# Side-chain swaps in a nanobody against Penicillium profilin

The surface covered by this nanobody spanned the helices at the two ends of the Penicillium profilin chain, along with neighboring strands and a short loop. It offered a mixture of aromatic, polar and charged side chains. All structures were modeled rather than measured, so every effect on binding is a prediction.

Target sequence: MSWQGWVDQTLVGSTKIDKAAIFSAAGDALLATSAGFNVQQGEVQCILRGFEDSIPLYSGGLYVAGEKLMVTKADDQSIFAEKGKEGVCVVRSSQSIVIAHYPETVQPREAASIVGQLANYLTSIGY

Starting nanobody: QVQLQESGGGLVQAGGSLRLSCAASGITIKFLNLAWYRQTPGKQRERIAIIDPDGSTDYVDSVKGRFTISRDDAKNTMYLQMNSLIPEDTAVYYCNLEFDAITFTAEFWGRGTQVTVSS

Computed backbone of the complex, before any changes:
């Protein structure tokens, strides 16, 4: 399956993720994105720094596609952030960064399950 | 490369306890269902305990109340605490990581650890 296939079919096609993008592990290349989800390269670099040091994320928040979100949980593999009842789930694989937005009708753990399992699967096949 | 390494098996007298560990490398266990299986010679592997990412657990009746599955996602390790062991618990015990079968068809197994309960 292609990178765009992972975004369109696995993520958006799940009906739990409404916008998604996948970047290279270094954050320097956009591999795929859903229509209209304009995650900026500077925002991805902030995500990468947050995987290394999450403290600034908790105090300053996270910007994704121009929207500021409040970080609720972050570690070296995943970052969760919310704006009201909607939010963003970011999980890294060995060769990529998966960024997904979920609407207010979706619980964060439902989004985490789909995004986290995709990232784990990509790692298991070398990506 | 994904690897699962069981440890903690061995010989124990009836009524005793063992704690099995399963350490994962090459993949994070966070977000996965984790399970322990066991197999006696000539029988199919039996799933005896499962724990989901939220920490919810389920057990087969033969071990319920005696065995406890747990996970430590920060250490990338799951455990099986086995108390009040009986000779019928003698088996090779395997750890298992499982993706949701609808979206992904991958699962991973350890090589197994022998548990022998003497009377």
């Amino acid at each position: 399956m292609s990178w765009q296939g992972w975004v369109d079919q696995t993520l958006v096609g799940s009906t739990k993720i409404d916008k998604a993008a996948i970047f290279s592990a270094a954050g320097d290349a956009l591999l795929a994105t859903s229509a209209g989800f304009n995650v900026q390269q500077g925002e991805v670099q902030c995500i990468l720094r947050g995987f290394e040091d999450s403290i600034p994320l908790y105090s300053g928040g996270l910007y994704v596609a121009g929207e500021k979100l409040m970080v609720t949980k972050a570690d070296d593999q995943s970052i969760f952030a919310e704006k009201g009842k909607e939010g963003v789930c970011v999980v890294r694989s060995s060769q990529s960064i998966v960024i997904a937005h979920y609407p207010e009708t979706v619980q964060p753990r439902e989004a985490a399950s789909i995004v986290g399992q995709l990232a784990n699967y990509l790692t298991s096949i070398g990506y | 490369q994904v690897q699962l390494q069981e440890s903690g098996g061995g010989l124990v007298q009836a009524g005793g306890s063992l704690r099995l560990s399963c350490a994962a490398s090459g993949i994070t266990i966070k977000f996965l269902n984790l399970a322990w299986y066991r197999q006696t010679p000539g029988k199919q592997r039996e799933r005896i305990a499962i724990i989901d990412p939220d920490g919810s657990t389920d057990y087969v009746d033969s071990v319920k109340g005696r065995f406890t599955i747990s996970r430590d996602d920060a250490k990338n390790t799951m455990y099986l605490q086995m108390n009040s062991l009986i000779p019928e618990d003698t088996a090779v015990y395997y750890c298992n990581l499982e993706f949701d079968a609808i979206t992904f068809t991958a699962e991973f197994w350890g090589r197994g650890t022998q548990v022998t309960v003497s009377s």

Residues are numbered sequentially along each chain, not by an antibody scheme. Each variant was made from the best design so far, called the parent.

Variant 1. D100->T changed CDR3, the binder's third antigen-binding loop. The starting design had no reliable placement on profilin, so the aspartate's contacts were unknown. In silico, the swap raised predicted affinity greatly, and the variant became the parent. T100 made a backbone hydrogen bond to target Q117. Since that bond did not require threonine's side chain, the benefit may have come from removing a charge or reshaping the loop.

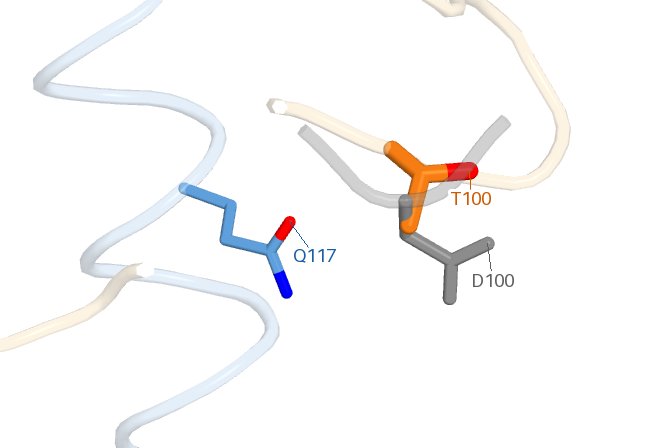
D100->T beside target Q117, with the old side chain gray, the new one orange and target residues blue. In every panel, a dashed line is a polar contact in that particular model; a bond that most other predictions lack is treated as absent in the text.

Variant 2. D54->E lengthened a CDR2 residue that formed a salt bridge with target R109. Scoring suggested essentially unchanged binding, and the parent stayed. E54 rested against R109 without the bridge, and binder F104 lost contact with target W6. The contacts did not explain why these losses cost so little.

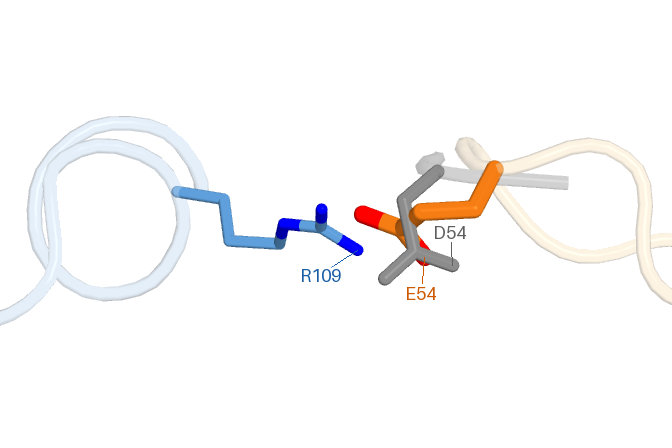
D54->E shown with target R109.

Variant 3. T28->R replaced a CDR1 threonine that made a backbone hydrogen bond to target N120. The swap was predicted to strengthen binding and was carried forward. R28 kept that bond, formed a salt bridge with target D76 and lay against Q77, while binder L32 gained contact with target Q117. A long, positive side chain probably suited this acidic loop.

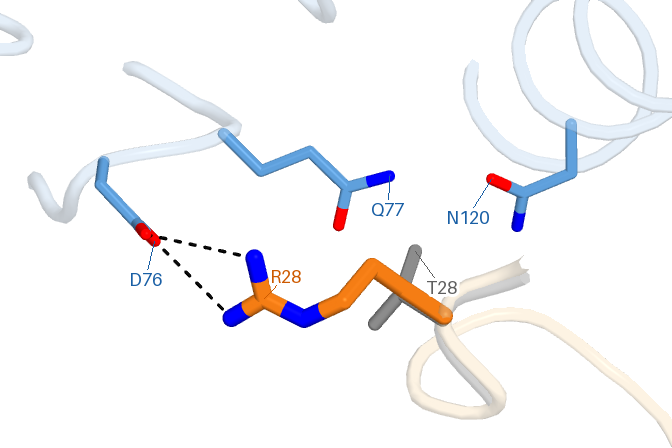
T28->R with target D76, Q77 and N120.

Variant 4. F104->M altered a CDR3 residue nestled against target W6, L118 and Y121. The computed verdict was reduced binding, so F104 stayed. Methionine touched Q117, L118 and Y121 but not W6, and binder L32 and T103 also lost contacts. A broad, rigid ring likely filled this hydrophobic patch between the helices better than a flexible chain.

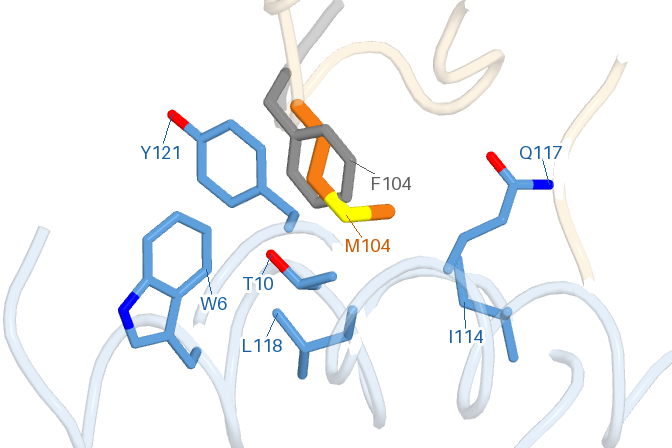
F104->M among target W6, Q117, L118 and Y121.

Variant 5. G26->L + F99->N changed a CDR1 glycine that grazed target T123 and a CDR3 phenylalanine that leaned on target Y121 and S124. In the model, the pair appeared to impair binding severely, and neither swap was kept. L26 still only brushed T123, while N99 met Q117 instead of the ring's former partners. Binder T103 also lost target M1 and Q9. Removing the ring was a plausible cause, but the swaps were not tested separately.

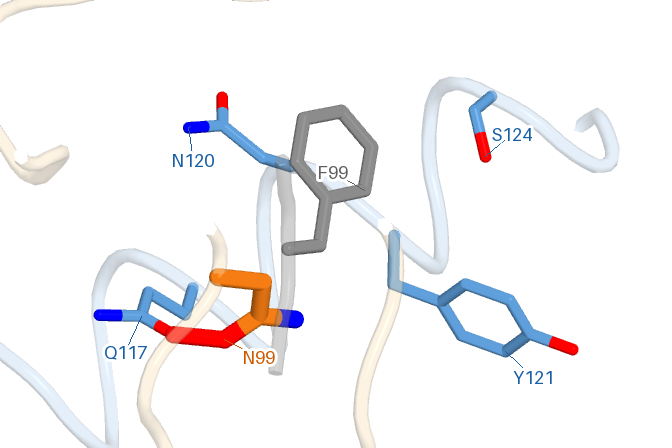
F99->N with target Q117, N120, Y121 and S124.

Variant 6. R28->N exchanged the binder arginine that contacted target D76, Q77 and N120. In silico, the swap was expected to lower affinity, and the parent stood. Asparagine retained only the backbone bond to N120, much like the original threonine, probably because it lacked the reach and charge to engage D76.

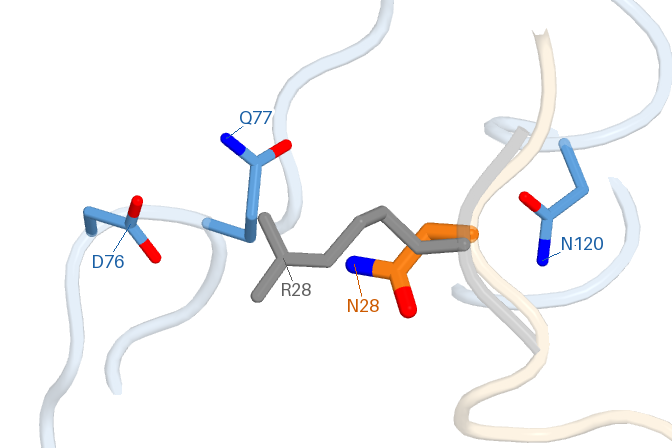
R28->N beside target D76, Q77 and N120.

Variant 7. D54->E was tried on the current parent, where binder D54 lay against target R109 and formed a salt bridge with it. Scoring suggested about the same predicted binding, and the swap was not adopted. Glutamate preserved both interactions, so its extra length apparently added nothing.

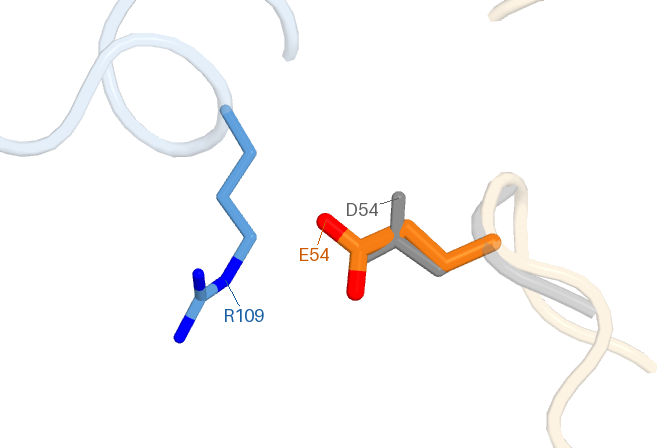
D54->E next to target R109.

Variant 8. R28->K put lysine in place of the binder arginine that paired with target D76 and contacted Q77 and N120. The swap left modeled binding roughly unchanged, and R28 remained. Lysine kept the salt bridge and the Q77 contact, though not the backbone bond to N120. Set beside the asparagine result, this suggested that length and positive charge mattered more than arginine itself.

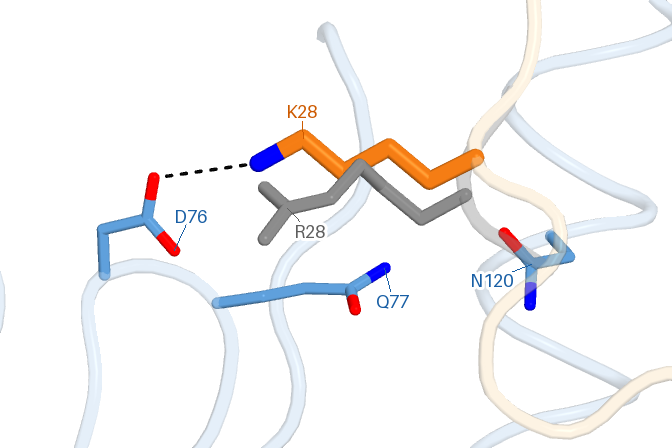
R28->K with target D76, Q77 and N120.

Variant 9. L32->Q changed a CDR1 leucine that sat against target Q117 and N120. The computed verdict was improved binding, and this variant became the parent. Q32 hydrogen-bonded to N120, while binder F31 and T100 gained hydrogen bonds to Q117. These target residues carry amides, so a side chain able to donate and accept hydrogen bonds probably matched them better than a hydrocarbon.

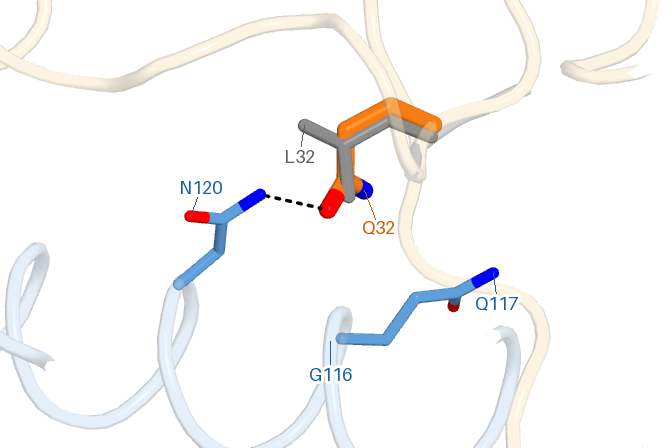
L32->Q near target G116, Q117 and N120.

Variant 10. F31->M replaced a CDR1 residue that covered target V91, A112 and G116 and made a backbone hydrogen bond to Q117. The swap appeared to impair predicted binding and was dropped. Methionine held only V91 and G116, and binder F99 and T100 each lost an interaction with Q117. The small alanine and glycine likely left a flat surface better covered by a ring.

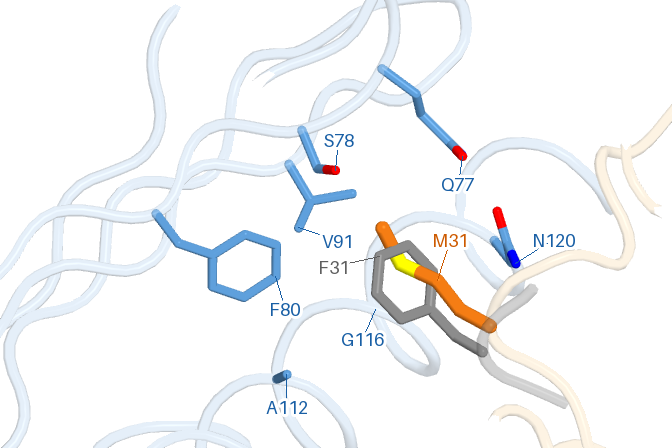
F31->M among target F80, V91, A112 and G116.

Variant 11. R28->N was repeated with binder Q32 in place, the arginine still contacting target D76, Q77 and N120. In silico, predicted affinity fell, so R28 was retained. Again only the backbone bond to N120 survived, supporting the inference that reaching the acidic loop mattered.

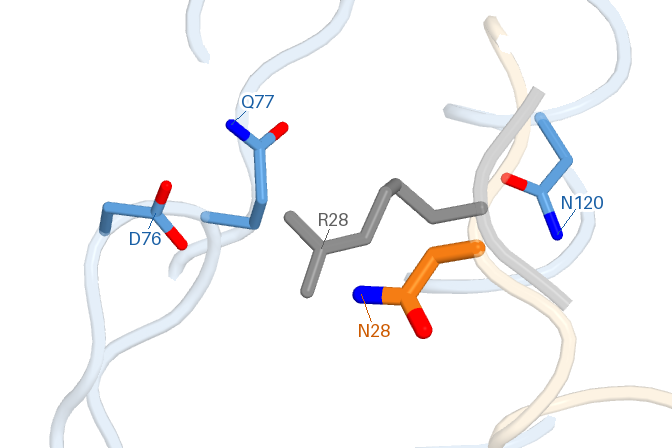
R28->N shown with target D76, Q77 and N120.

Variant 12. K30->R altered a CDR1 lysine that formed a salt bridge with target D75 and a hydrogen bond with S78. Scoring suggested little change in modeled binding, and K30 stayed. Arginine kept both interactions but came close to the positively charged target K73. Any advantage of the larger group may have been offset by repulsion.

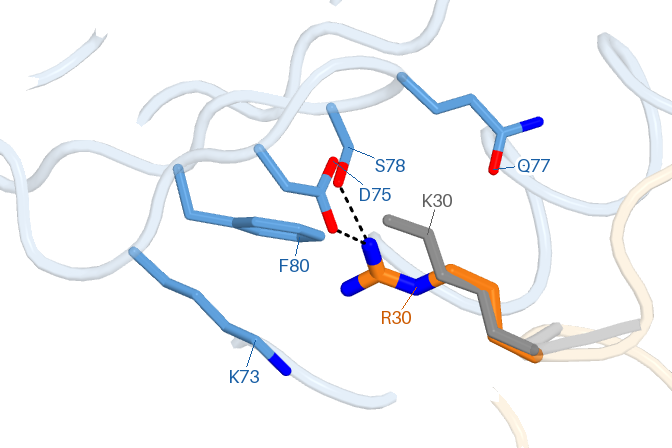
K30->R beside target K73, D75 and S78.

Variant 13. F99->Y added a hydroxyl to the binder ring lying against target Q117, N120 and Y121. The swap was predicted to weaken binding greatly and was discarded. Tyrosine still touched Q117 and Y121 but lost N120. That modest change hardly explained so large a penalty; perhaps the hydroxyl lacked room or a hydrogen-bonding partner.

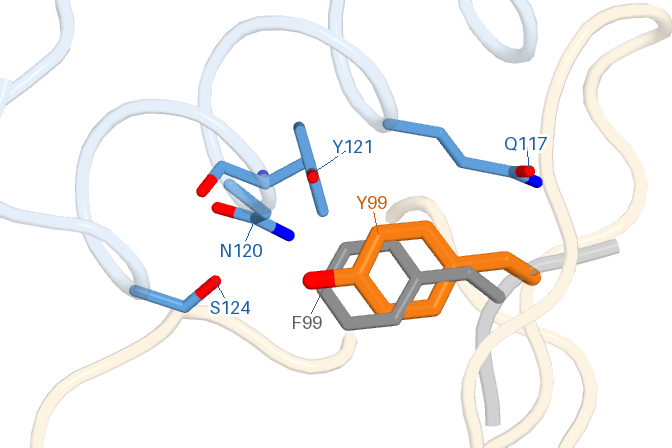
F99->Y with target Q117, N120, Y121 and S124.

Variant 14. I27->F enlarged a CDR1 residue that touched target N120. It appeared to have no real effect on predicted binding, and the parent stood. F27 also touched N120. Binder V2 and F99 gained contacts with target T123 and S124, respectively, while F31, F99 and T100 lost interactions with target Q117. Gains and losses may have balanced.

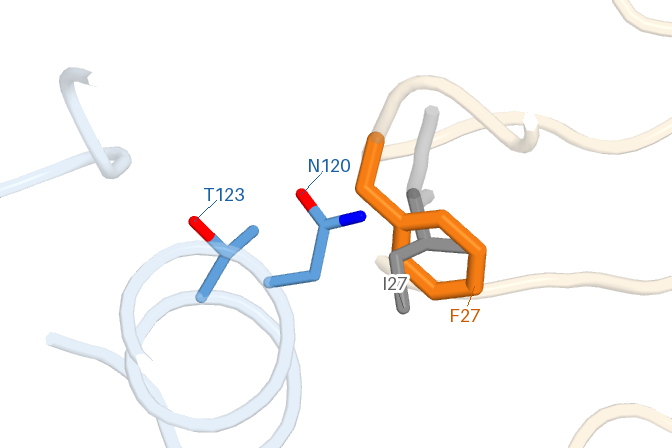
I27->F near target N120 and T123.

Variant 15. D54->E + I102->N changed the CDR2 aspartate, now only skimming target R109, and a CDR3 isoleucine resting on target T10 and S14. In silico, the pair was expected to raise affinity, and both swaps entered the parent. E54 remained at the fringe of R109, while N102 kept T10 and hydrogen-bonded to the backbone of target Q9. Some interactions with target Q117 disappeared. The earlier neutral results for D54->E pointed toward the new hydrogen bond as the reason, but I102->N was never tested alone, so the gain belonged to the pair.

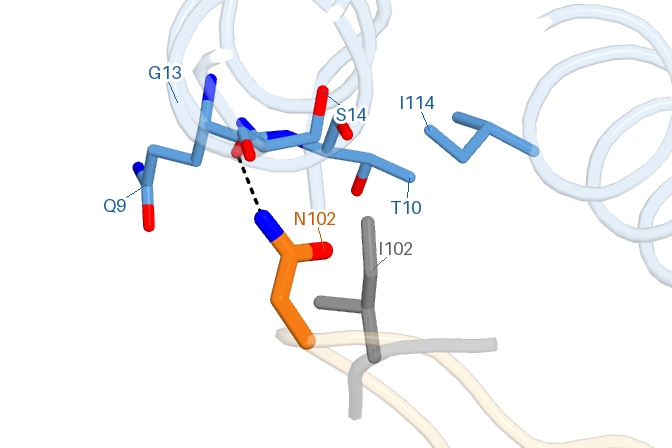
I102->N with target Q9, T10, G13 and S14.

Variant 16. T103->S removed a methyl group from a CDR3 residue that touched target M1, Q9 and T10 and hydrogen-bonded to T10. The computed verdict was reduced binding, so T103 stayed. Serine kept the hydrogen bond but none of the packing, and binder N102 also lost contact with T10. The methyl probably helped seat the loop against the first helix.

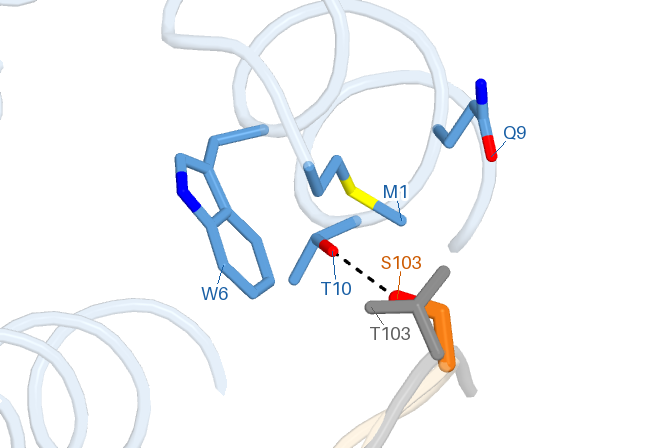
T103->S beside target M1, W6, Q9 and T10.

Variant 17. F99->P replaced the binder ring, here in contact with target N120 and Y121. In the model, the swap appeared to impair binding severely, and it was rejected. Proline only grazed Q117, and the nanobody shifted on the target. Binder T100 gained hydrogen bonds to target S113 and Q117, but R28 lost its salt bridge and N102 came away from the first helix. Losing the ring while constraining the backbone likely disturbed the wider interface.

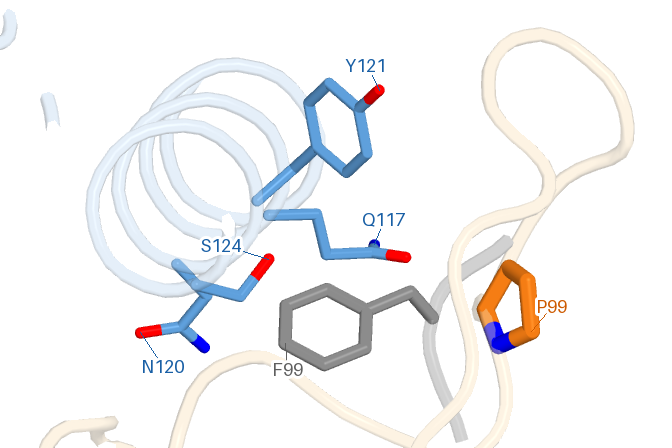
F99->P among target Q117, N120, Y121 and S124.

The best design was variant 15, carrying T28->R + L32->Q + D54->E + D100->T + I102->N. It was predicted to bind far better than the start, with a confidently modeled interface.

Final nanobody: QVQLQESGGGLVQAGGSLRLSCAASGIRIKFQNLAWYRQTPGKQRERIAIIDPEGSTDYVDSVKGRFTISRDDAKNTMYLQMNSLIPEDTAVYYCNLEFTANTFTAEFWGRGTQVTVSS

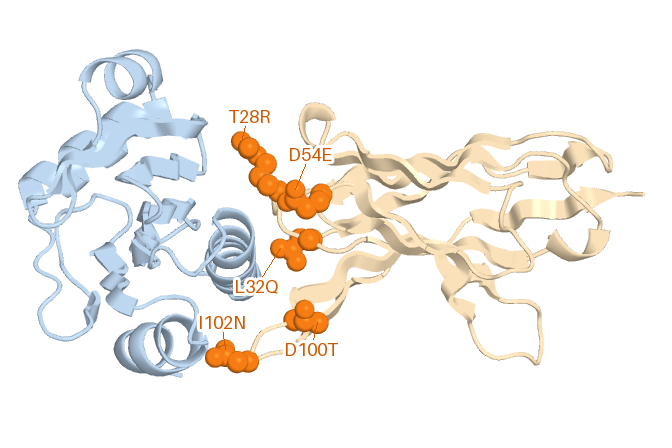
The final complex, with profilin pale blue, the nanobody pale orange and side chains that differ from the start as orange spheres.

The predictions favored an interface carried by CDR1 and CDR3. In CDR1, they favored long, positive side chains at binder positions 28 and 30, facing target D76 and D75, with lysine or arginine serving at either. They also favored phenylalanine at 31 over target V91, A112 and G116, and glutamine at 32 to hydrogen-bond with target N120.

In CDR3, they favored phenylalanine at 99 against target N120 and Y121, and at 104 against target W6, L118 and Y121. Threonine was preferred to aspartate at binder position 100 and to serine at 103. Asparagine at 102, which reached the target backbone, was favored in combination with E54. Binder positions 27 and 54 tolerated the single swaps tried.

The predictions argued against a short, neutral residue at binder position 28, methionine in place of the rings at 31 and 104, and especially replacing F99. Every variant that altered that residue fared far worse in the models, even when the only difference was a hydroxyl.